# Designing an antibody Fv against a bacterial glutaredoxin

The target is a bacterial glutaredoxin: MNHIEIYSTNQCPWCNRAKSLLQAKGLDYEEIDVSSDQARLVEMVERSGRRTVPQIFIDDIAIGGFNELSKLDLSEIKAKKSANDTHY

The starting Fv, numbered sequentially along each chain: VH: QVQLQQSGPEDVKPGASVKISCKASGYSFTKRNYAWNWVKQSPGKGLEWLAHIRTAGITEYNPSLKSRATLTVDKSSSTVYLELRSLTSEDSSVYYCARREVTRGNSRMSYWGQGTTVTVSS VL: DIVMTQTPSSLPVSLGDQASISCRSSQSEYAPVLSMLLEWYLQKPGQSPKLLIYKVSNRYSGVPDRFSGSGSGTDFTLKISRVEAEDLGIYYCFQSFDLPFTFGAGTKLELK

The predicted pose of the binder on its target:
């Protein structure tokens, strides 16, 4: 089972599009809200090298934001029913 | 242990392009959240971060490169490439590759190549 | 761009001296987060840079305990408790929070 994480903020249209894309493909994900959590923001920058949302990770690999996610072939990804943490 | 082996010295003329390689040995590219960085050092000067490419192919470039650079990865040979185009004498430098190790709460450039000298002269 | 200002640019020492190298960030807005992504590197003569310290104060594997990093906000310090000949070279601080990532200009540790 793959583990998908998305860093997001409140009122983020591109975050909503990324989440909708994942939902349309039946892929569960963990959402990490960085709106007022500096520690999570630092975590996102550390893992992705970017300060902007969204940032998507599949099995700890930084995928990028919506544009990168939208071009990725997700047909082999299996993340149904919100997988718990990184027990991979 | 990880070793980063870079391609040899380049002597080129202004306006030319160069493609520098950085080969990683002893591991698989595809399963860790790495960033392969390129760092420039002009003679007698300090270090300048140029760009990186991540495991999934995501790139970031220093704006100082003005779209003259392209990073690519050949996963079958575990090799990262830096192509620099439209070279001037100000590009004469040593170019290092460095791999950033990334785990939660722990990110650092722990492995460096030996450097590749590029000399641009007319 | 975040400018990382190192002082001094040259630091003459005798072997056995304590040495202290300063790195200051131009960006106070990000001060709390910079303390999470601040690194120190040593470039010995004729060699590639080598990682010494990451996350302000964490010594990388194999780095002697005479090296210590500290700091908060915009001000960071690398200290060497007793300089040895193998410590000579150029020290760089580096921030990896805001693109483009930036090094300080370097501090040359050299014999008097």
């Amino acid at each position: 089972m793959n583990h998908i994480e998305i860093y997001s903020t409140n009122q983020c249209p591109w975050c909503n599009r990324a989440k909708s894309l994942l939902q349309a493909k039946g892929l569960d994900y963990e959402e990490i809200d960085v709106s007022s959590d500096q520690a999570r923001l630092v975590e996102m920058v550390e893992r992705s090298g970017r300060r902007t949302v969204p940032q998507i990770f599949i099995d700890d690999i930084a995928i990028g934001g919506f544009n990168e996610l939208s071009k990725l072939d997700l047909s082999e990804i299996k993340a149904k029913k919100s997988a718990n943490d990184t027990h991979y | 242990q990880v070793q980063l082996q870079q391609s040899g010295p380049e002597d080129v003329k202004p306006g030319a392009s160069v493609k520098i390689s950085c080969k990683a040995s002893g591991y698989s590219f595809t399963k860790r959240n790495y960033a392969w960085n390129w760092v420039k050092q002009s003679p007698g000067k300090g270090l300048e971060w140029l760009a990186h490419i991540r495991t999934a192919g995501i790139t970031e470039y220093n704006p100082s490169l003005k779209s003259r650079a392209t990073l690519t990865v050949d996963k079958s040979s575990s090799t990262v490439y830096l192509e620099l185009r439209s070279l001037t004498s100000e590009d004469s430098s040593v170019y290092y590759c460095a791999r950033r190790e990334v785990t939660r709460g722990n990110s650092r450039m722990s492995y460096w190549g030996q450097g590749t000298t590029v000399t641009v002269s007319s | 761009d975040i400018v990382m200002t190192q002082t001094p640019s040259s630091l003459p020492v005798s072997l056995g001296d304590q040495a202290s190298i300063s790195c200051r960030s131009s960006q106070s807005e990000y001060a709390p987060v910079l303390s999470m992504l601040l690194e120190w590197y040593l470039q010995k003569p004729g060699q590639s840079p080598k990682l010494l310290i990451y996350k302000v104060s964490n010594r990388y594997s194999g780095v002697p305990d005479r090296f210590s990093g500290s700091g908060s906000g915009t001000d960071f310090t690398l200290k060497i408790s007793r300089v040895e000949a193998e410590d000579l070279g150029i020290y760089y601080c580096f921030q990896s929070f805001d693109l483009p990532f930036t090094f300080g200009a370097g501090t040359k540790l050299e014999l008097k």

Every structure and outcome here is a computed prediction, and none comes from a binding experiment.

Step 1. Heavy-chain Ile58Tyr/Arg104Glu with light-chain Val33Phe is predicted to weaken binding sharply. In the starting design, our first reference, Ile58 in CDR-H2 rests on the target's Ile63 and Gly64, Val33 in CDR-L1 meets its Val42, and Arg104 in CDR-H3 has no steady partner. The variant cannot be placed reliably, so crowding by the two new rings is only a guess.

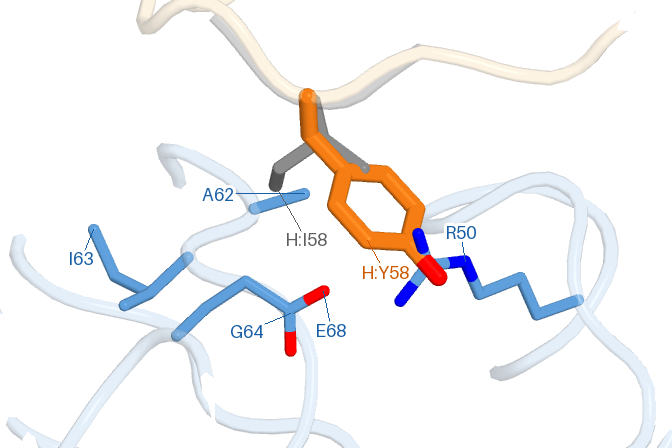
Heavy-chain Ile58Tyr overlaid on the earlier pose near target Ile63, Gly64 and Glu68, with the old side chain gray, the new one orange and the target's residues blue. The close-ups each come from a single predicted structure, whose polar contacts are dashed; only those that persist from model to model count as bonds in the text.

Step 2. Heavy-chain Ala56Arg/Glu60Leu, both in CDR-H2, ranks far lower. In the reference, Ala56 touches the target's Ile63 and Glu60 forms a salt bridge with its Arg50. No dependable pose emerges, but leucine cannot supply that charge pair, and arginine may be awkward beside a hydrophobic neighbor.

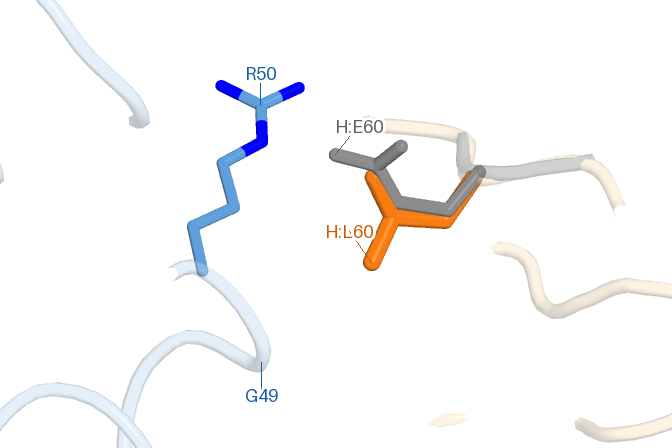
Heavy-chain Glu60Leu overlaid on the earlier pose, with target Gly49 and Arg50.

Step 3. Heavy-chain Val102Leu with light-chain Phe97Leu is predicted to improve binding. Leu102 in CDR-H3 keeps valine's contact with the target's Arg47, while Leu97 in CDR-L3 stays against target Arg51 but loses Val45. Heavy-chain Arg104 now reaches target Glu43, and heavy-chain Ser107 hydrogen-bonds to the backbone of target Glu46, though heavy-chain Arg54 loses some contacts. The loops may simply settle better, and neither swap can be credited alone. This becomes the reference.

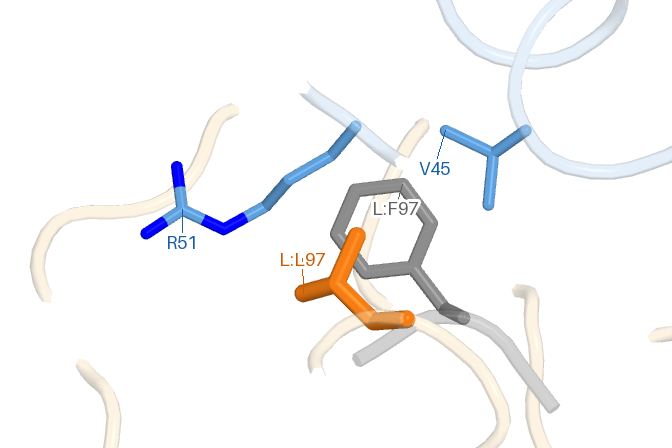
Light-chain Phe97Leu with target Val45 and Arg51.

Step 4. For heavy-chain Gly105Asp with light-chain Asp98Gln, the predicted effect is strongly negative. Gly105 in CDR-H3 makes a backbone hydrogen bond to the target's Glu46, whereas aspartate only grazes that residue and shares its charge. In CDR-L3, Gln98 reduces a salt bridge with target Arg51 to a hydrogen bond. Either change could be costly.

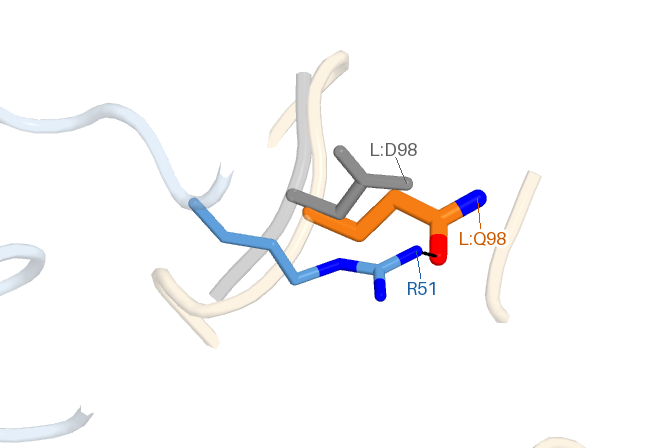
Light-chain Asp98Gln with target Arg51.

Step 5. Light-chain Tyr30Val/Leu37Asn, both in CDR-L1, gives a large predicted loss. Tyr30 lies against the target's Arg51 and hydrogen-bonds to it, and Leu37 covers target Val45. Both replacements hardly reach those partners, and polar asparagine is probably a poor match for the helix's hydrophobic surface.

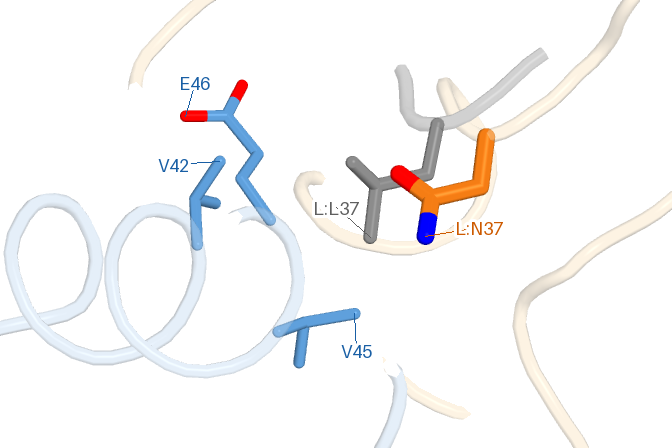
Light-chain Leu37Asn with target Val42, Val45 and Glu46.

Step 6. Heavy-chain Leu102Val/Gly105Tyr is predicted to impair binding severely. Valine still touches the target's Arg47, but Tyr105 gives up the backbone hydrogen bond to target Glu46, and heavy-chain Ser107 loses its own. Both an acid and a ring at position 105 have now broken this bond, suggesting that the loop needs glycine's small size or flexibility.

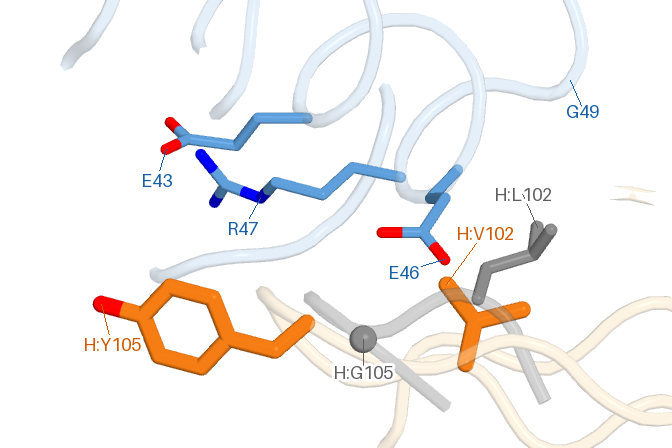
Heavy-chain Leu102Val/Gly105Tyr with target Glu43, Glu46 and Arg47.

Step 7. Heavy-chain Lys31Met/Leu102Asp with light-chain Leu97Val ranks much lower. Lys31 in CDR-H1 only brushes the target's Ile61, while the two leucines lean on its Arg47 and Arg51. Aspartate might seem a natural partner for arginine, but perhaps the nonpolar contact matters more here. Without a trustworthy pose, the cause stays open.

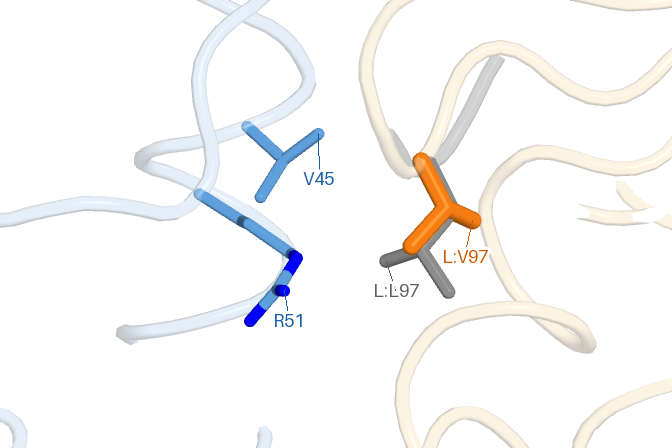
Light-chain Leu97Val overlaid on the earlier pose, with target Val45 and Arg51.

Step 8. Light-chain Tyr30Asp leaves predicted binding about the same. The ring contact and hydrogen bond with the target's Arg51 disappear, and aspartate finds no steady partner. Tyr30 therefore seems dispensable, which points toward Leu37Asn as the likelier problem in step 5. The reference keeps tyrosine.

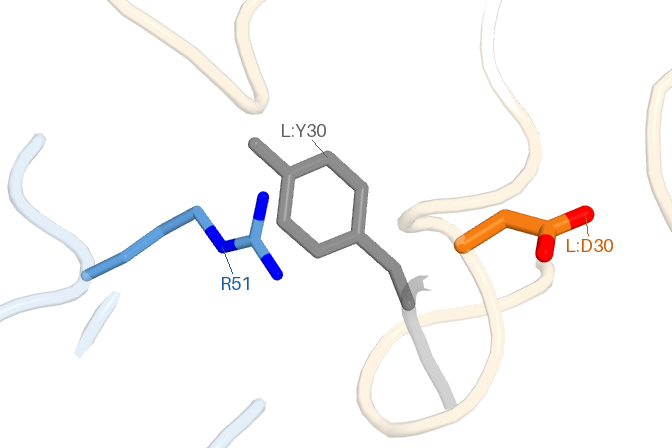
Light-chain Tyr30Asp with target Arg51.

Step 9. Heavy-chain Ile58Val with light-chain Tyr30Phe/Leu37Phe is predicted to strengthen binding. Phe37 spans the target's Val42, Val45 and Glu46, where leucine reached only Val45, and light-chain Leu97 now meets Val45 too. Phe30 stays on target Arg51 without the hydrogen bond, while Val58 draws back from target Ile63 and Glu68. Broader coverage of the helix is a plausible explanation, though not an isolated one. All three swaps carry forward.

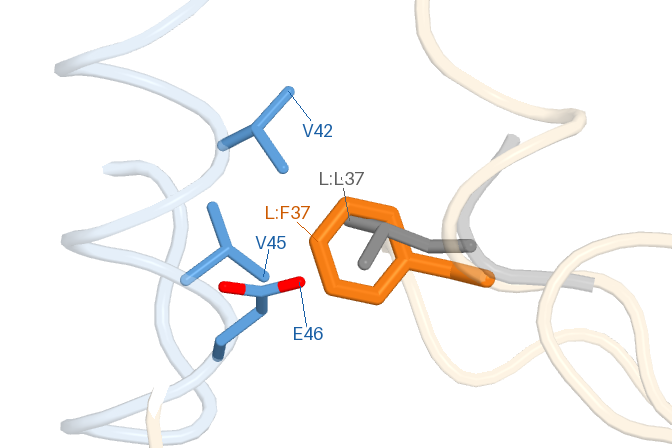
Light-chain Leu37Phe with target Val42, Val45 and Glu46.

Step 10. Heavy-chain Val58Ile/Leu102Val with light-chain Phe37Leu brings a steep predicted loss. These restore three starting residues. Ile58 regains the target's Ile63 and Val102 keeps its Arg47, but Leu37 lets go of target Val42, and heavy-chain Glu60 sits less closely against target Arg50. The result supports the reference's trio as a set, without separating their contributions.

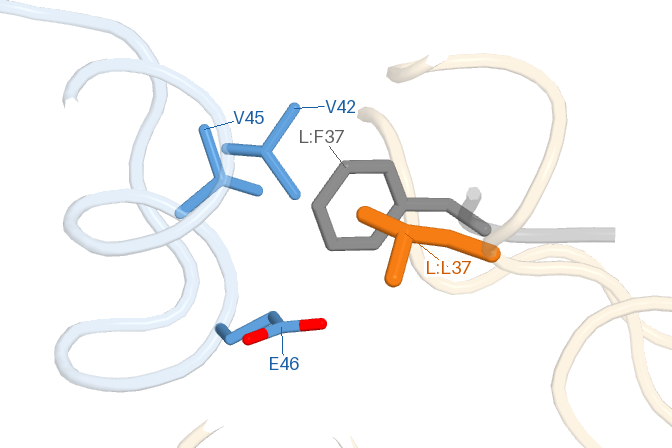
Light-chain Phe37Leu with target Val42, Val45 and Glu46.

Step 11. With heavy-chain Glu60Ile/Arg104Glu and light-chain Leu97Ser, the predicted effect is heavily negative. In the reference, Glu60 pairs with the target's Arg50, Arg104 bridges its Glu5 and Glu43, and Leu97 contacts its Val45 and Arg51. The variant has no credible pose, perhaps because it gives up charge pairing and hydrophobic contact at once.

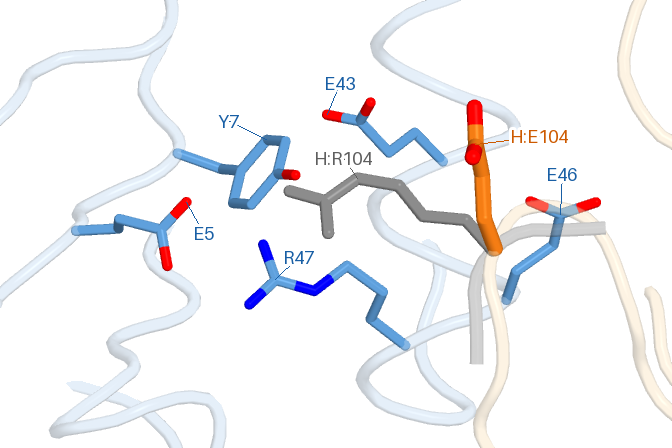
Heavy-chain Arg104Glu overlaid on the earlier pose, with target Glu5, Glu43 and Arg47.

Step 12. Heavy-chain Glu60Asp ranks higher. The shorter acid keeps both the salt bridge and the close contact with the target's Arg50. Nearby, heavy-chain His52 gains target Gly49 and heavy-chain Val58 gains target Ile63, although a few contacts elsewhere fade. One fewer methylene may let CDR-H2 sit more snugly. This is the new reference.

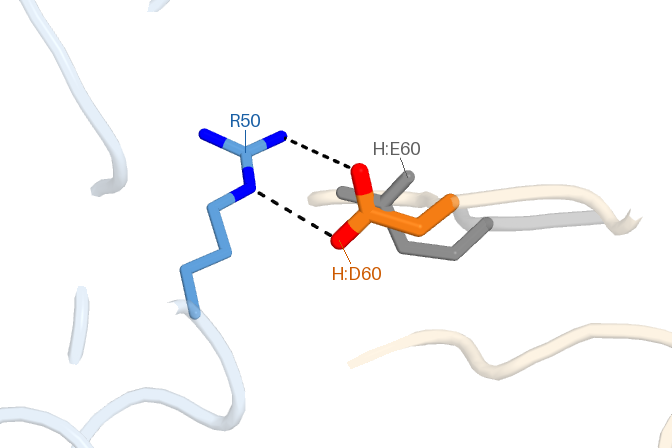
Heavy-chain Glu60Asp with target Arg50.

Step 13. Light-chain Phe30Trp makes little predicted difference. The larger ring lies on the target's Arg51 as phenylalanine does, and light-chain Asp98 moves into closer contact with that arginine. Position 30 again looks tolerant, and phenylalanine stays.

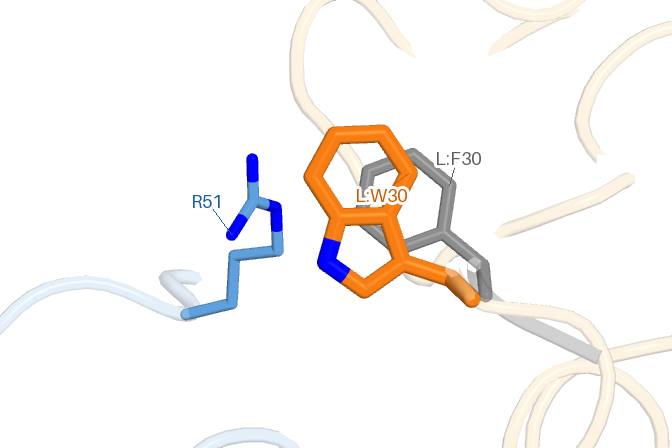
Light-chain Phe30Trp with target Arg51.

Step 14. Heavy-chain Asp60Tyr with light-chain Phe30Tyr is predicted to weaken binding greatly. Tyr30 still rests on the target's Arg51, but Tyr60 loses the salt bridge and scarcely meets target Arg50. Heavy-chain His52 and Val58 also lose their contacts. Given the tolerance at position 30, the missing acid is the likelier cause.

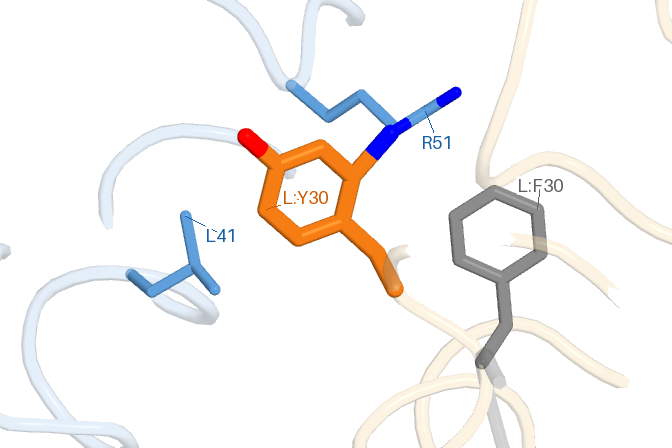
Light-chain Phe30Tyr with target Leu41 and Arg51.

Step 15. Heavy-chain Ala56Leu/Arg104Glu ranks lower. Leu56 makes firmer contact with the target's Ile61, but heavy-chain Val58 slips off target Ile63 and Gly64. Glu104 forfeits the salt bridges to target Glu5 and Glu43 and puts a negative charge beside Glu43. Repulsion probably contributes, though the bulkier leucine may too.

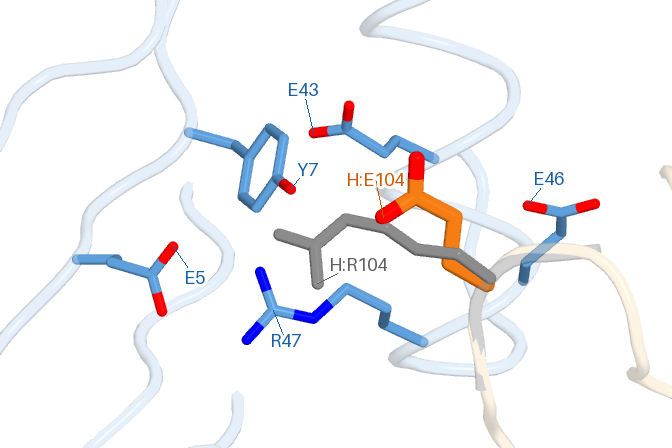
Heavy-chain Arg104Glu with target Glu5, Glu43 and Arg47.

Step 16. Heavy-chain Asp60Ala produces a large predicted loss. Alanine has no charge and little reach toward the target's Arg50, and heavy-chain His52 and Val58 again lose their contacts. New contacts elsewhere do not compensate. As a single swap, this is the clearest evidence that the acid matters.

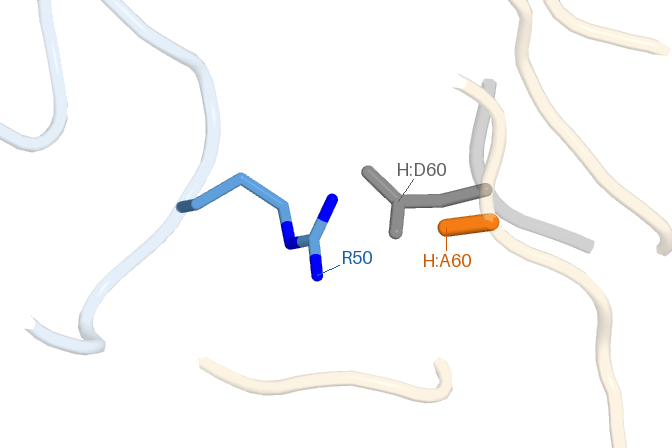
Heavy-chain Asp60Ala with target Arg50.

The best design is the reference from step 12, which ranks far higher than the start and has a confidently predicted interface. It carries heavy-chain Ile58Val/Glu60Asp/Val102Leu and light-chain Tyr30Phe/Leu37Phe/Phe97Leu.

Its sequence is: VH: QVQLQQSGPEDVKPGASVKISCKASGYSFTKRNYAWNWVKQSPGKGLEWLAHIRTAGVTDYNPSLKSRATLTVDKSSSTVYLELRSLTSEDSSVYYCARRELTRGNSRMSYWGQGTTVTVSS VL: DIVMTQTPSSLPVSLGDQASISCRSSQSEFAPVLSMFLEWYLQKPGQSPKLLIYKVSNRYSGVPDRFSGSGSGTDFTLKISRVEAEDLGIYYCFQSLDLPFTFGAGTKLELK

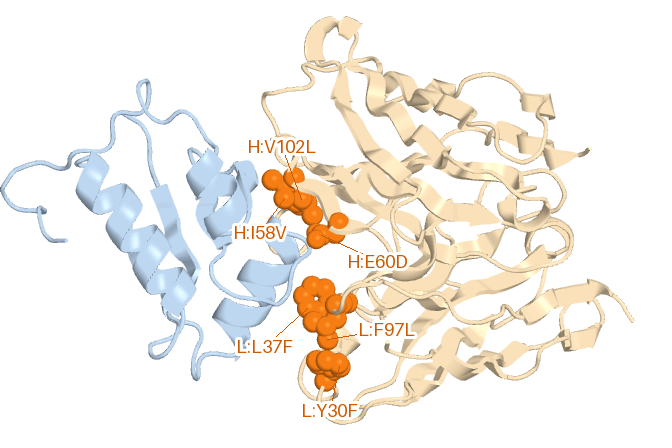
The whole final complex, with the target pale blue, the binder pale orange and the side chains that differ from the start as orange spheres.

So what does this glutaredoxin want from a binder? The predictions most clearly favor an acid at heavy-chain 60 facing the target's Arg50, with aspartate ahead of glutamate. Every variant with a neutral residue there ranks far lower. With less certainty, they favor keeping light-chain Asp98 against target Arg51, heavy-chain Arg104 against target Glu5 and Glu43, and heavy-chain Gly105 for its backbone bond to target Glu46.

Around those polar contacts, the predictions favor nonpolar side chains, on evidence from combined swaps. Light-chain Phe37 and Leu97 cover the target's helix around Val42 and Val45, heavy-chain Leu102 leans on its Arg47, and heavy-chain Val58 fits beside its Ile63. Light-chain 30 tolerates several kinds of side chain. The changes to avoid are those seen in lower-ranked designs: neutralizing the two acids, reversing the charge at heavy-chain 104, adding bulk at heavy-chain 56, 58 or 105, and putting small or polar residues in place of the hydrophobic ones along the helix.